The target is a bacterial N-acetyltransferase.

Target sequence: MPYPIHHQEEDSKGAFYVEKLGQRIAEMTYSRTNASMIIIDHTDVDESLRGEGVGRQLLDALVAWARSSGTKVLPLCPFAKAQFGKDASIRDVLV

Starting nanobody, numbered sequentially along its chain: EVQLVESGGGVVQPGGSLRLSCVASRITRKSEVMAWYRQTPGNQRDWLATILYDGETYYADSVKGRFTVSRDNAKNTVYLQMNSLRPEDTALYYCRDVKEDYWGQGTLVTVSS

Predicted complex (target, then binder):
Amino acid sequence: MPYPIHHQEEDSKGAFYVEKLGQRIAEMTYSRTNASMIIIDHTDVDESLRGEGVGRQLLDALVAWARSSGTKVLPLCPFAKAQFGKDASIRDVLV
Amino acid sequence: EVQLVESGGGVVQPGGSLRLSCVASRITRKSEVMAWYRQTPGNQRDWLATILYDGETYYADSVKGRFTVSRDNAKNTVYLQMNSLRPEDTALYYCRDVKEDYWGQGTLVTVSS
């Protein structure tokens, strides 16, 4: 994995993201509905990272965090929704 | 920006029904995720139900089967149909635009004999 994945949450908004030279070049953003539930609302991956699986890496980091924090996930974002649809191994965090 | 106004609260007997409304105004974007919460004094707001723009719904276990959330996108209105009401449902009920993080001011529901 060439880039470390960062996690930030402020108020009810959060993101898992990758930076290069101080700029977010990929991110998966979410909105918190309560202390134990979030909605994944957007995934954006810079074209320079296309084909490197960064979107899935962001989701995997989010899923690992959701498991450890007891957070349930509602995927609104089409990319995230598709990943949960084809991979049963991560559905344990679904609402 | 977005302004949310709840209505339809009131006093109702146990076993009764009530329908709450949440009207959104000053909309610049569609309200993709709307949710209902309730709050009793001294406690955090409890999540009750979520509805997506396409009508997909999700419920807290405590209200599943008794409460139904719905929406009329042409009227920018979200509803909470509450059936089989119990004294423990007494609370201030709020709607929220989850993605934009806007809250209404709440409407009071009192369930008492």

All structures and binding outcomes here are computed predictions, not measurements.

We begin with R29K+S31N+L52T+K99L, taking the starting binder as the reference. In CDR1, Arg29 and Ser31 have no lasting contacts. CDR2's Leu52 grazes target Leu76, while CDR3's Lys99 packs against target Asp41 and hydrogen-bonds through its backbone to target Lys13. Predicted affinity improves, and this variant becomes the reference. Leu99 keeps both contacts, so neither requires a positive charge. Asn31 and Thr52 brush target Leu76 and Leu74 respectively, and binder Tyr58 reaches target Val95. No single mutation can take the credit.

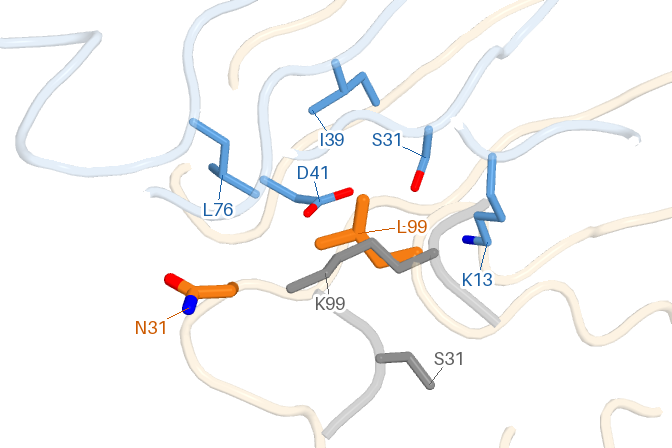
K99L and S31N near target Lys13, Asp41 and Leu76, with old side chains gray, new ones orange and target residues blue. Dashes in these pictures mark polar contacts in a single prediction; some don't hold up in repeat predictions, and the text doesn't count them.

Next is Y58W+R96V. CDR2's Tyr58 lies against target Leu74 and Val95, and CDR3's Arg96 hydrogen-bonds to target Ser12 and the backbone of target Arg32. With these mutations, binding would probably be severely compromised. No reliable pose emerges. Valine cannot supply arginine's side-chain hydrogen bonds, and tryptophan may fit poorly.

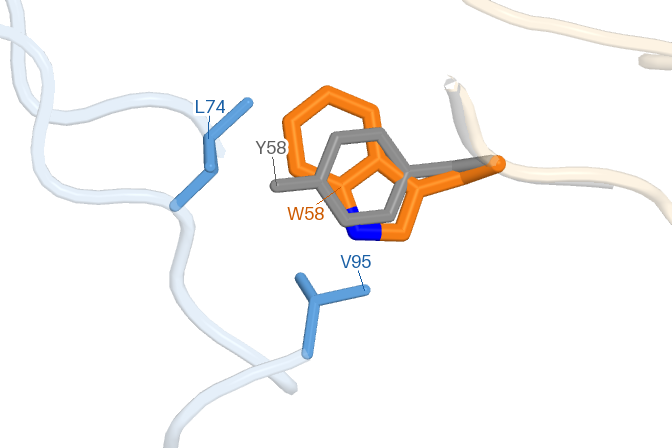
Y58W overlaid on the reference pose beside target Leu74 and Val95.

V33W+T52R alters CDR1's Val33, which rests on target Ile39, and Thr52, which skims target Leu74. The predicted result is a steep decline, with no dependable placement of the binder. Both replacements are much larger and may crowd this hydrophobic strand surface.

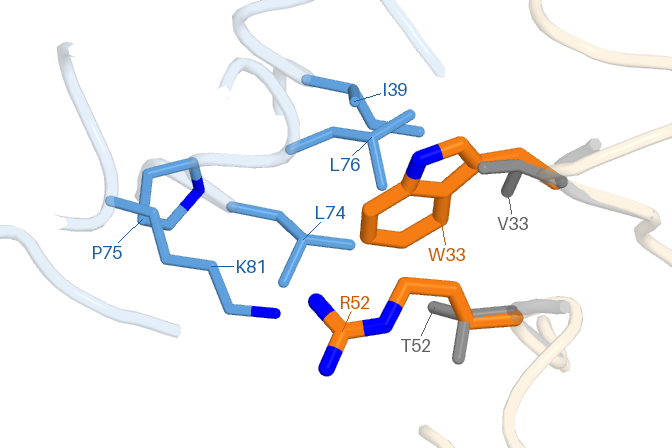
V33W and T52R overlaid on the reference pose near target Ile39, Leu74 and Leu76.

V33T+D54E+Y58A+L99A changes the binder residues touching target Ile39, Leu74, Val95, Lys13 and Asp41, plus CDR2's noncontacting Asp54. The variant likely ranks far below the reference. The pose shifts: Ala58 retains only target Leu74, Thr33 and Ala99 make glancing contacts, and binder Val98 loses its hold on target Lys13, Thr33 and Ile39. Thinning the packing at several sites plausibly unseats the binder.

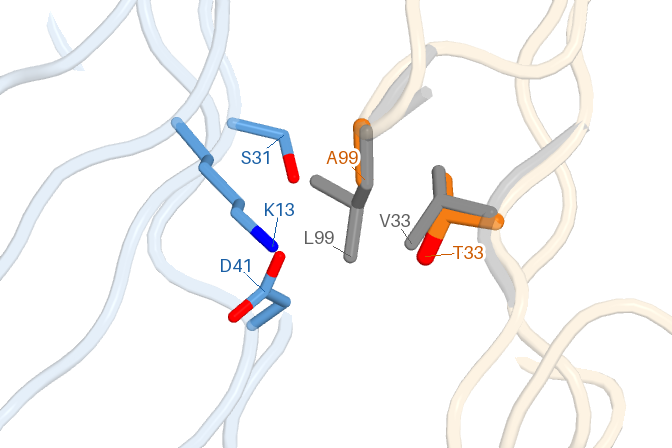
L99A and V33T near target Lys13, Ser31 and Asp41, with the reference binder overlaid on the new pose.

Now consider N31M+V98Q. Asn31 brushes target Leu76; CDR3's Val98 packs against target Thr33 and Ile39 and makes a backbone hydrogen bond to target Lys13. This variant is predicted to bind more strongly and becomes the reference. Met31 has no stable contact, but Gln98 keeps valine's contacts and adds hydrogen bonds to target Ser31 and Thr33. Framework Trp47 also gains packing against target Thr33. An amide suits these hydroxyl-bearing strand residues, making Gln98 the likelier, though unproven, cause.

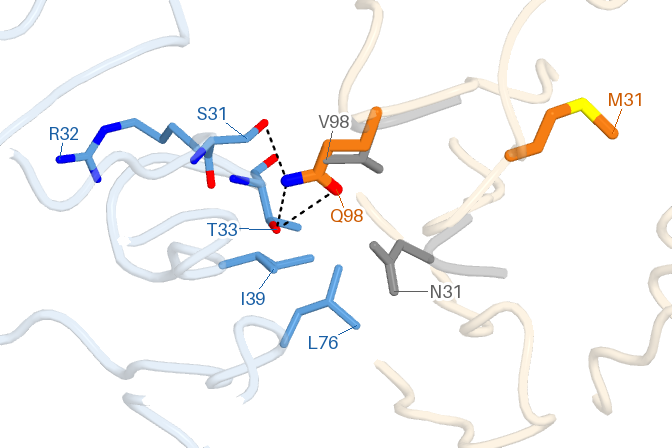
V98Q and N31M with target Ser31, Thr33, Ile39 and Leu76.

E56D+Q98V+L99A+D101L changes Gln98 and Leu99, with the contacts just described, along with CDR2's Glu56, which grazes target Lys81, and CDR3's Asp101, which hydrogen-bonds to target Ser12. The verdict is much poorer predicted binding, without a trustworthy pose. Stripping polar groups and packing from CDR3 together may be too costly.

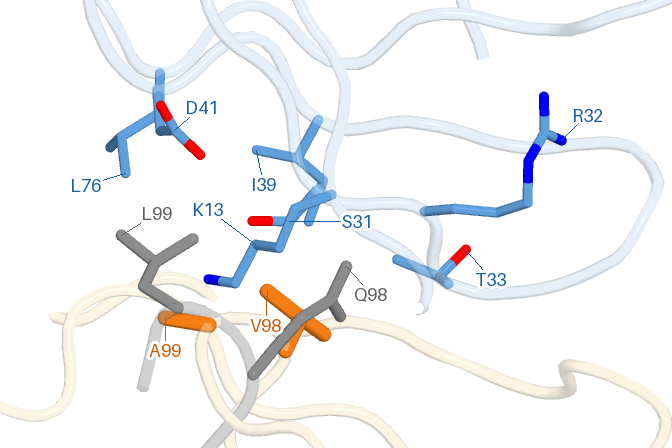
Q98V and L99A near target Lys13, Ser31, Thr33 and Asp41.

In E32D+Y58L+R96Y+D101Y, CDR1's Glu32 starts in slight contact with target Leu76, Tyr58 rests on target Leu74, and Arg96 and Asp101 both bond to target Ser12. Predicted affinity falls sharply, and the binder's position is unresolved. Two tyrosines probably cannot reproduce the charged pair's geometry at this target loop.

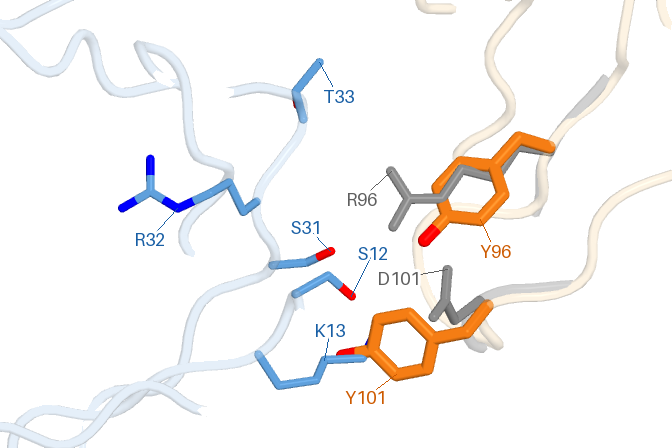
D101Y and R96Y overlaid on the reference pose near target Ser12 and Arg32.

E56D+Y58M+R96F+Q98R replaces the binder side chains at target Lys81 and Leu74, plus those bonding to target Ser12 and the Ser31 to Thr33 stretch. Binding would probably suffer greatly. No convincing complex forms in the prediction. Phenylalanine lacks polar groups, and arginine cannot accept hydrogen bonds as glutamine does, either of which could matter.

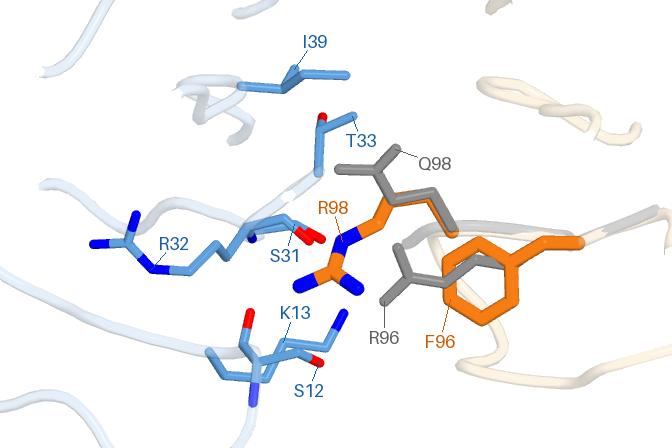
Q98R and R96F overlaid on the reference pose near target Ser12, Ser31 and Thr33.

M31R+V33A+D54S+Q98V changes noncontacting Met31 and Asp54, Val33 on target Ile39, and Gln98 at target Ser31 and Thr33. The predicted outcome is essentially no change, and the reference stays. Val98 packs only against target Ile39, and Ala33 touches it lightly, but binder Thr52 and Leu99 now pack against target Leu76. That hydrophobic contact may offset the lost hydrogen bonds, so Gln98 appears dispensable in some settings.

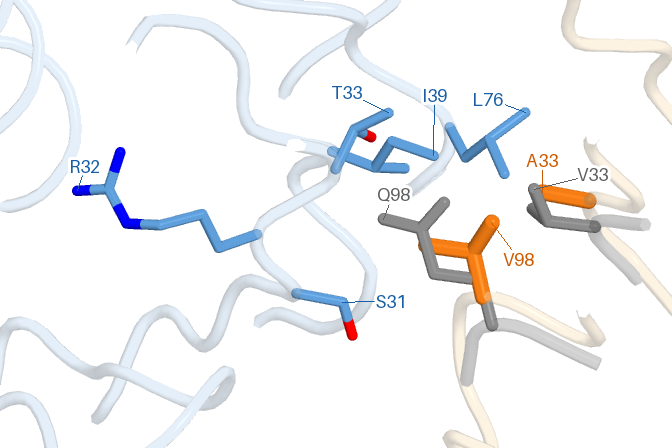
Q98V and V33A with target Ser31, Thr33, Ile39 and Leu76.

V33L+E56Y+Y58F+L99M alters the binder's contacts with target Ile39, Lys81, Leu74, and Lys13 and Asp41, respectively. It likely ranks far beneath the reference. Most contacts survive, and Leu33 and Thr52 add packing against target Leu76, although Tyr56 has no partner and Gln98 loses its bond to the backbone of target Ser31. These small differences do not explain so large a drop.

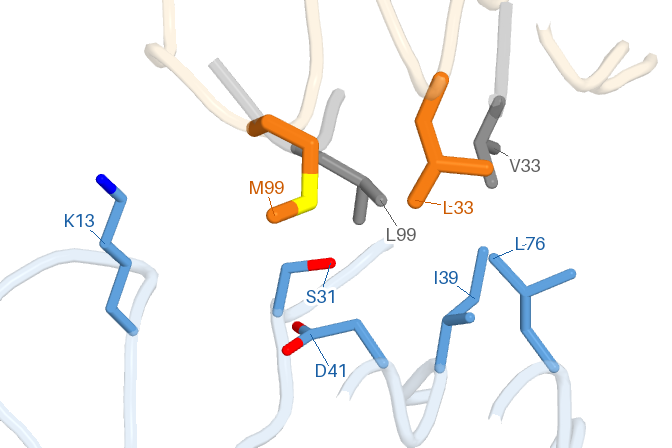
L99M and V33L near target Lys13, Ile39, Asp41 and Leu76.

T52L restores the starting residue at a CDR2 position where threonine now has no steady contact. This variant is expected to bind more strongly and becomes the reference. Leu52 only grazes target Leu74. A nonpolar side chain may suit that neighborhood, though so light a contact is a thin explanation. Reversing a mutation from a successful combination can evidently help.

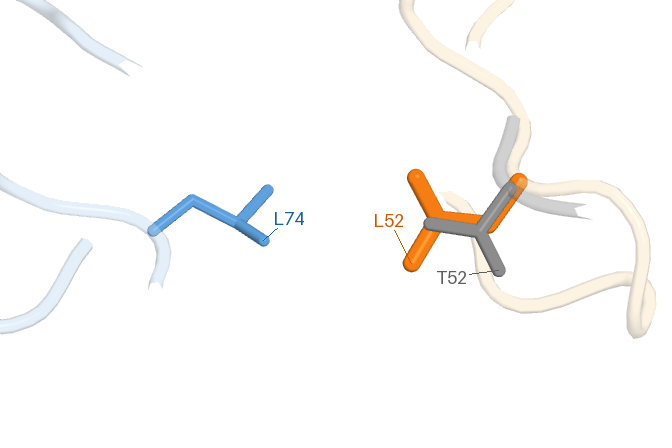
T52L beside target Leu74.

E32V+Y58K+L99W+D101H involves Glu32 near target Leu76, Tyr58 on target Leu74 and Val95, Leu99 at target Lys13 and Asp41, and Asp101 at target Ser12. The upshot is far poorer predicted binding and no credible pose. Charge beside a hydrophobic patch, added bulk and the missing carboxylate at 101 are all possible causes.

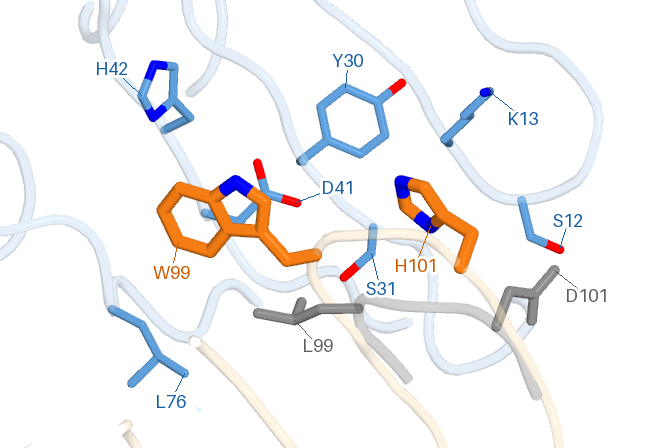
L99W and D101H near target Ser12, Lys13 and Asp41.

D101S changes only the aspartate that hydrogen-bonds to target Ser12. Predicted affinity is greatly reduced. Ser101 makes no lasting contact, and binder Arg96 also loses target Ser12. Gln98 trades a bond to the backbone of target Ser31 for one to that of Arg32, and stops packing against Ser31. Asp101 thus seems to organize a network, perhaps by holding Arg96 in place with its negative charge.

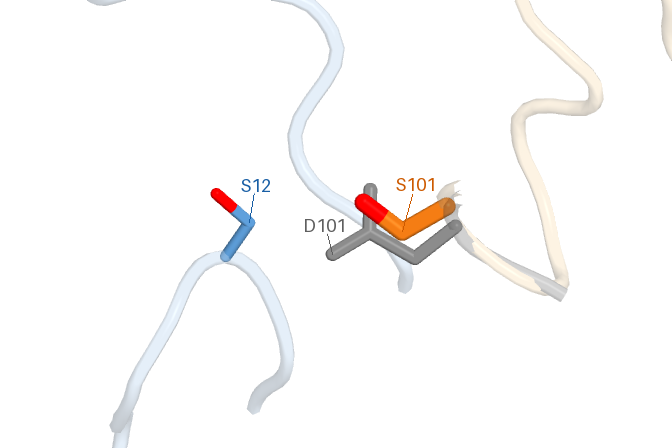
D101S beside target Ser12.

V33I+Y58N+Q98I+D101G replaces the binder's partners for target Ile39, the Leu74 and Val95 patch, Ser31 and Thr33, and Ser12. Binding would probably be badly impaired, and the pose is indeterminate. Given the previous variant, losing Asp101 could be enough.

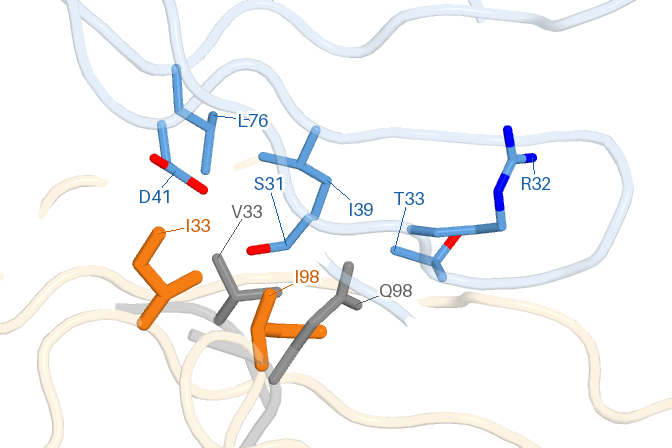
Q98I and V33I near target Ser31, Thr33 and Ile39.

E32Y+V33F+Y58S+Q98E changes the CDR1 residues at target Leu76 and Ile39, Tyr58 at target Leu74 and Val95, and Gln98 at target Ser31 and Thr33. The prediction is a large decline, with no settled binding mode. The new rings may crowd CDR1, while serine offers little packing and glutamate lacks glutamine's hydrogen-bond donor.

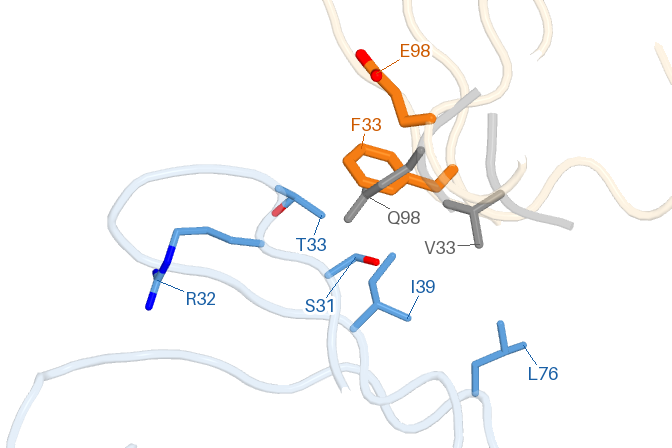
Q98E and V33F near target Ser31, Thr33 and Ile39.

R96K+L99V makes conservative substitutions at Arg96, bonded to target Ser12 and Arg32, and Leu99, at target Lys13 and Asp41. The variant likely falls far short of the reference. Val99 keeps its contacts, but Lys96 merely brushes target Ser12. Gln98 loses its hydrogen bonds to target Ser31 and Thr33 while gaining one to the backbone of target Arg32. This suggests that arginine's branched, multi-donor tip matters beyond its charge.

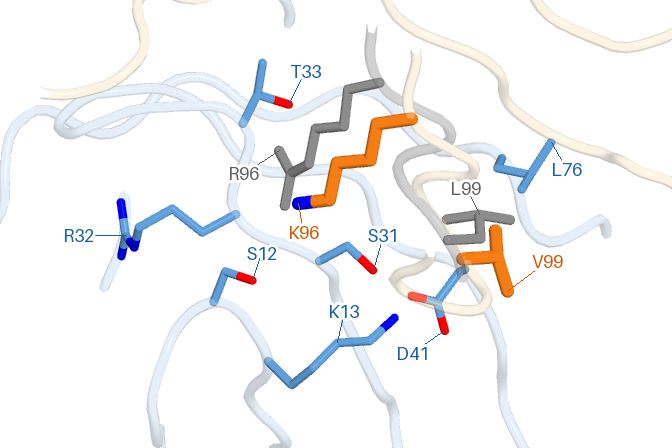
L99V and R96K with target Ser12, Lys13, Arg32 and Asp41.

V33M changes only the valine resting on target Ile39. This variant is predicted to bind much more weakly and cannot be placed reliably. Methionine is hydrophobic too, so its length is the likely problem, consistent with alanine being tolerated in an earlier combination.

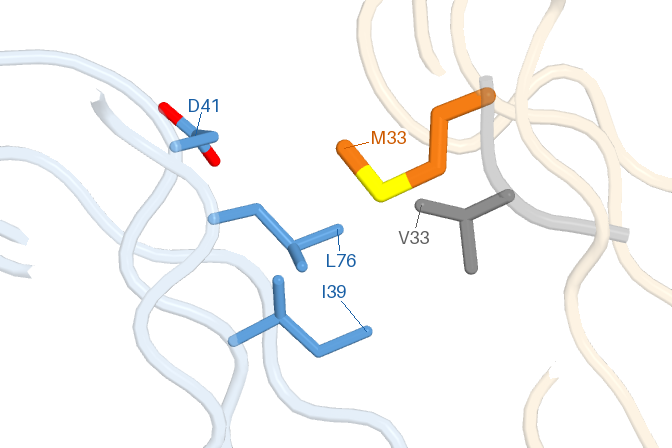
V33M near target Ile39, Asp41 and Leu76.

V33Y+Y58N+L99I+D101N alters the binder residues at target Ile39, Leu74 and Val95, Lys13 and Asp41, and Ser12. The conclusion is much poorer predicted binding, again without a secure pose. Enlarging residue 33 and neutralizing residue 101 both resemble mutations that were costly alone.

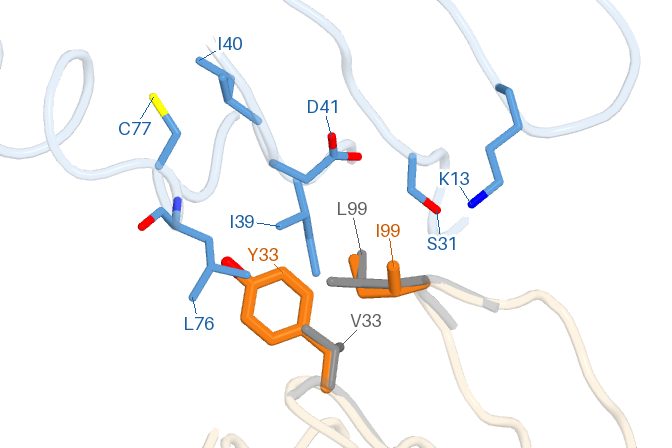
V33Y and L99I overlaid on the reference pose near target Lys13, Ile39 and Asp41.

The best design is therefore the reference obtained with T52L, which differs from the start by R29K+S31M+V98Q+K99L. Its modelled interface is confident, and its predicted binding is far better than the starting binder's.

Final sequence: EVQLVESGGGVVQPGGSLRLSCVASRITKKMEVMAWYRQTPGNQRDWLATILYDGETYYADSVKGRFTVSRDNAKNTVYLQMNSLRPEDTALYYCRDQLEDYWGQGTLVTVSS

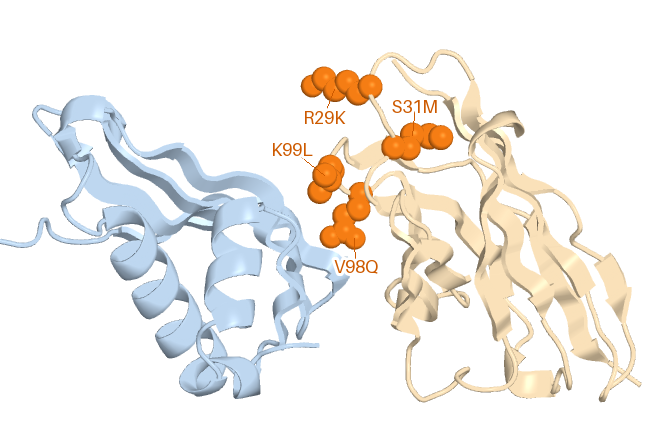
The final complex, with the target pale blue, the binder pale orange and side chains that differ from the start as orange spheres.

For this target, the predictions favor a polar CDR3 network supported by closely fitted hydrophobic packing. Binder Asp101 and Arg96 engage target Ser12, with Arg96 also reaching the backbone of target Arg32. Gln98 suits target Ser31 and Thr33, although valine can serve in some combinations. Leu99 packs against target Asp41 while its backbone bonds to target Lys13. In the framework, Tyr37 bonds to the backbone of target Thr33 and Trp47 packs against target Thr33 and Met37, though neither was varied.

The predictions also favor a small nonpolar residue at binder position 33 against target Ile39, leucine over threonine at 52, and tyrosine at 58 against target Leu74 and Val95. They argue most directly against lengthening Val33 or removing the carboxylate of Asp101. Replacing Arg96 or Tyr58 also looks risky, though that evidence comes only from variants with several mutations.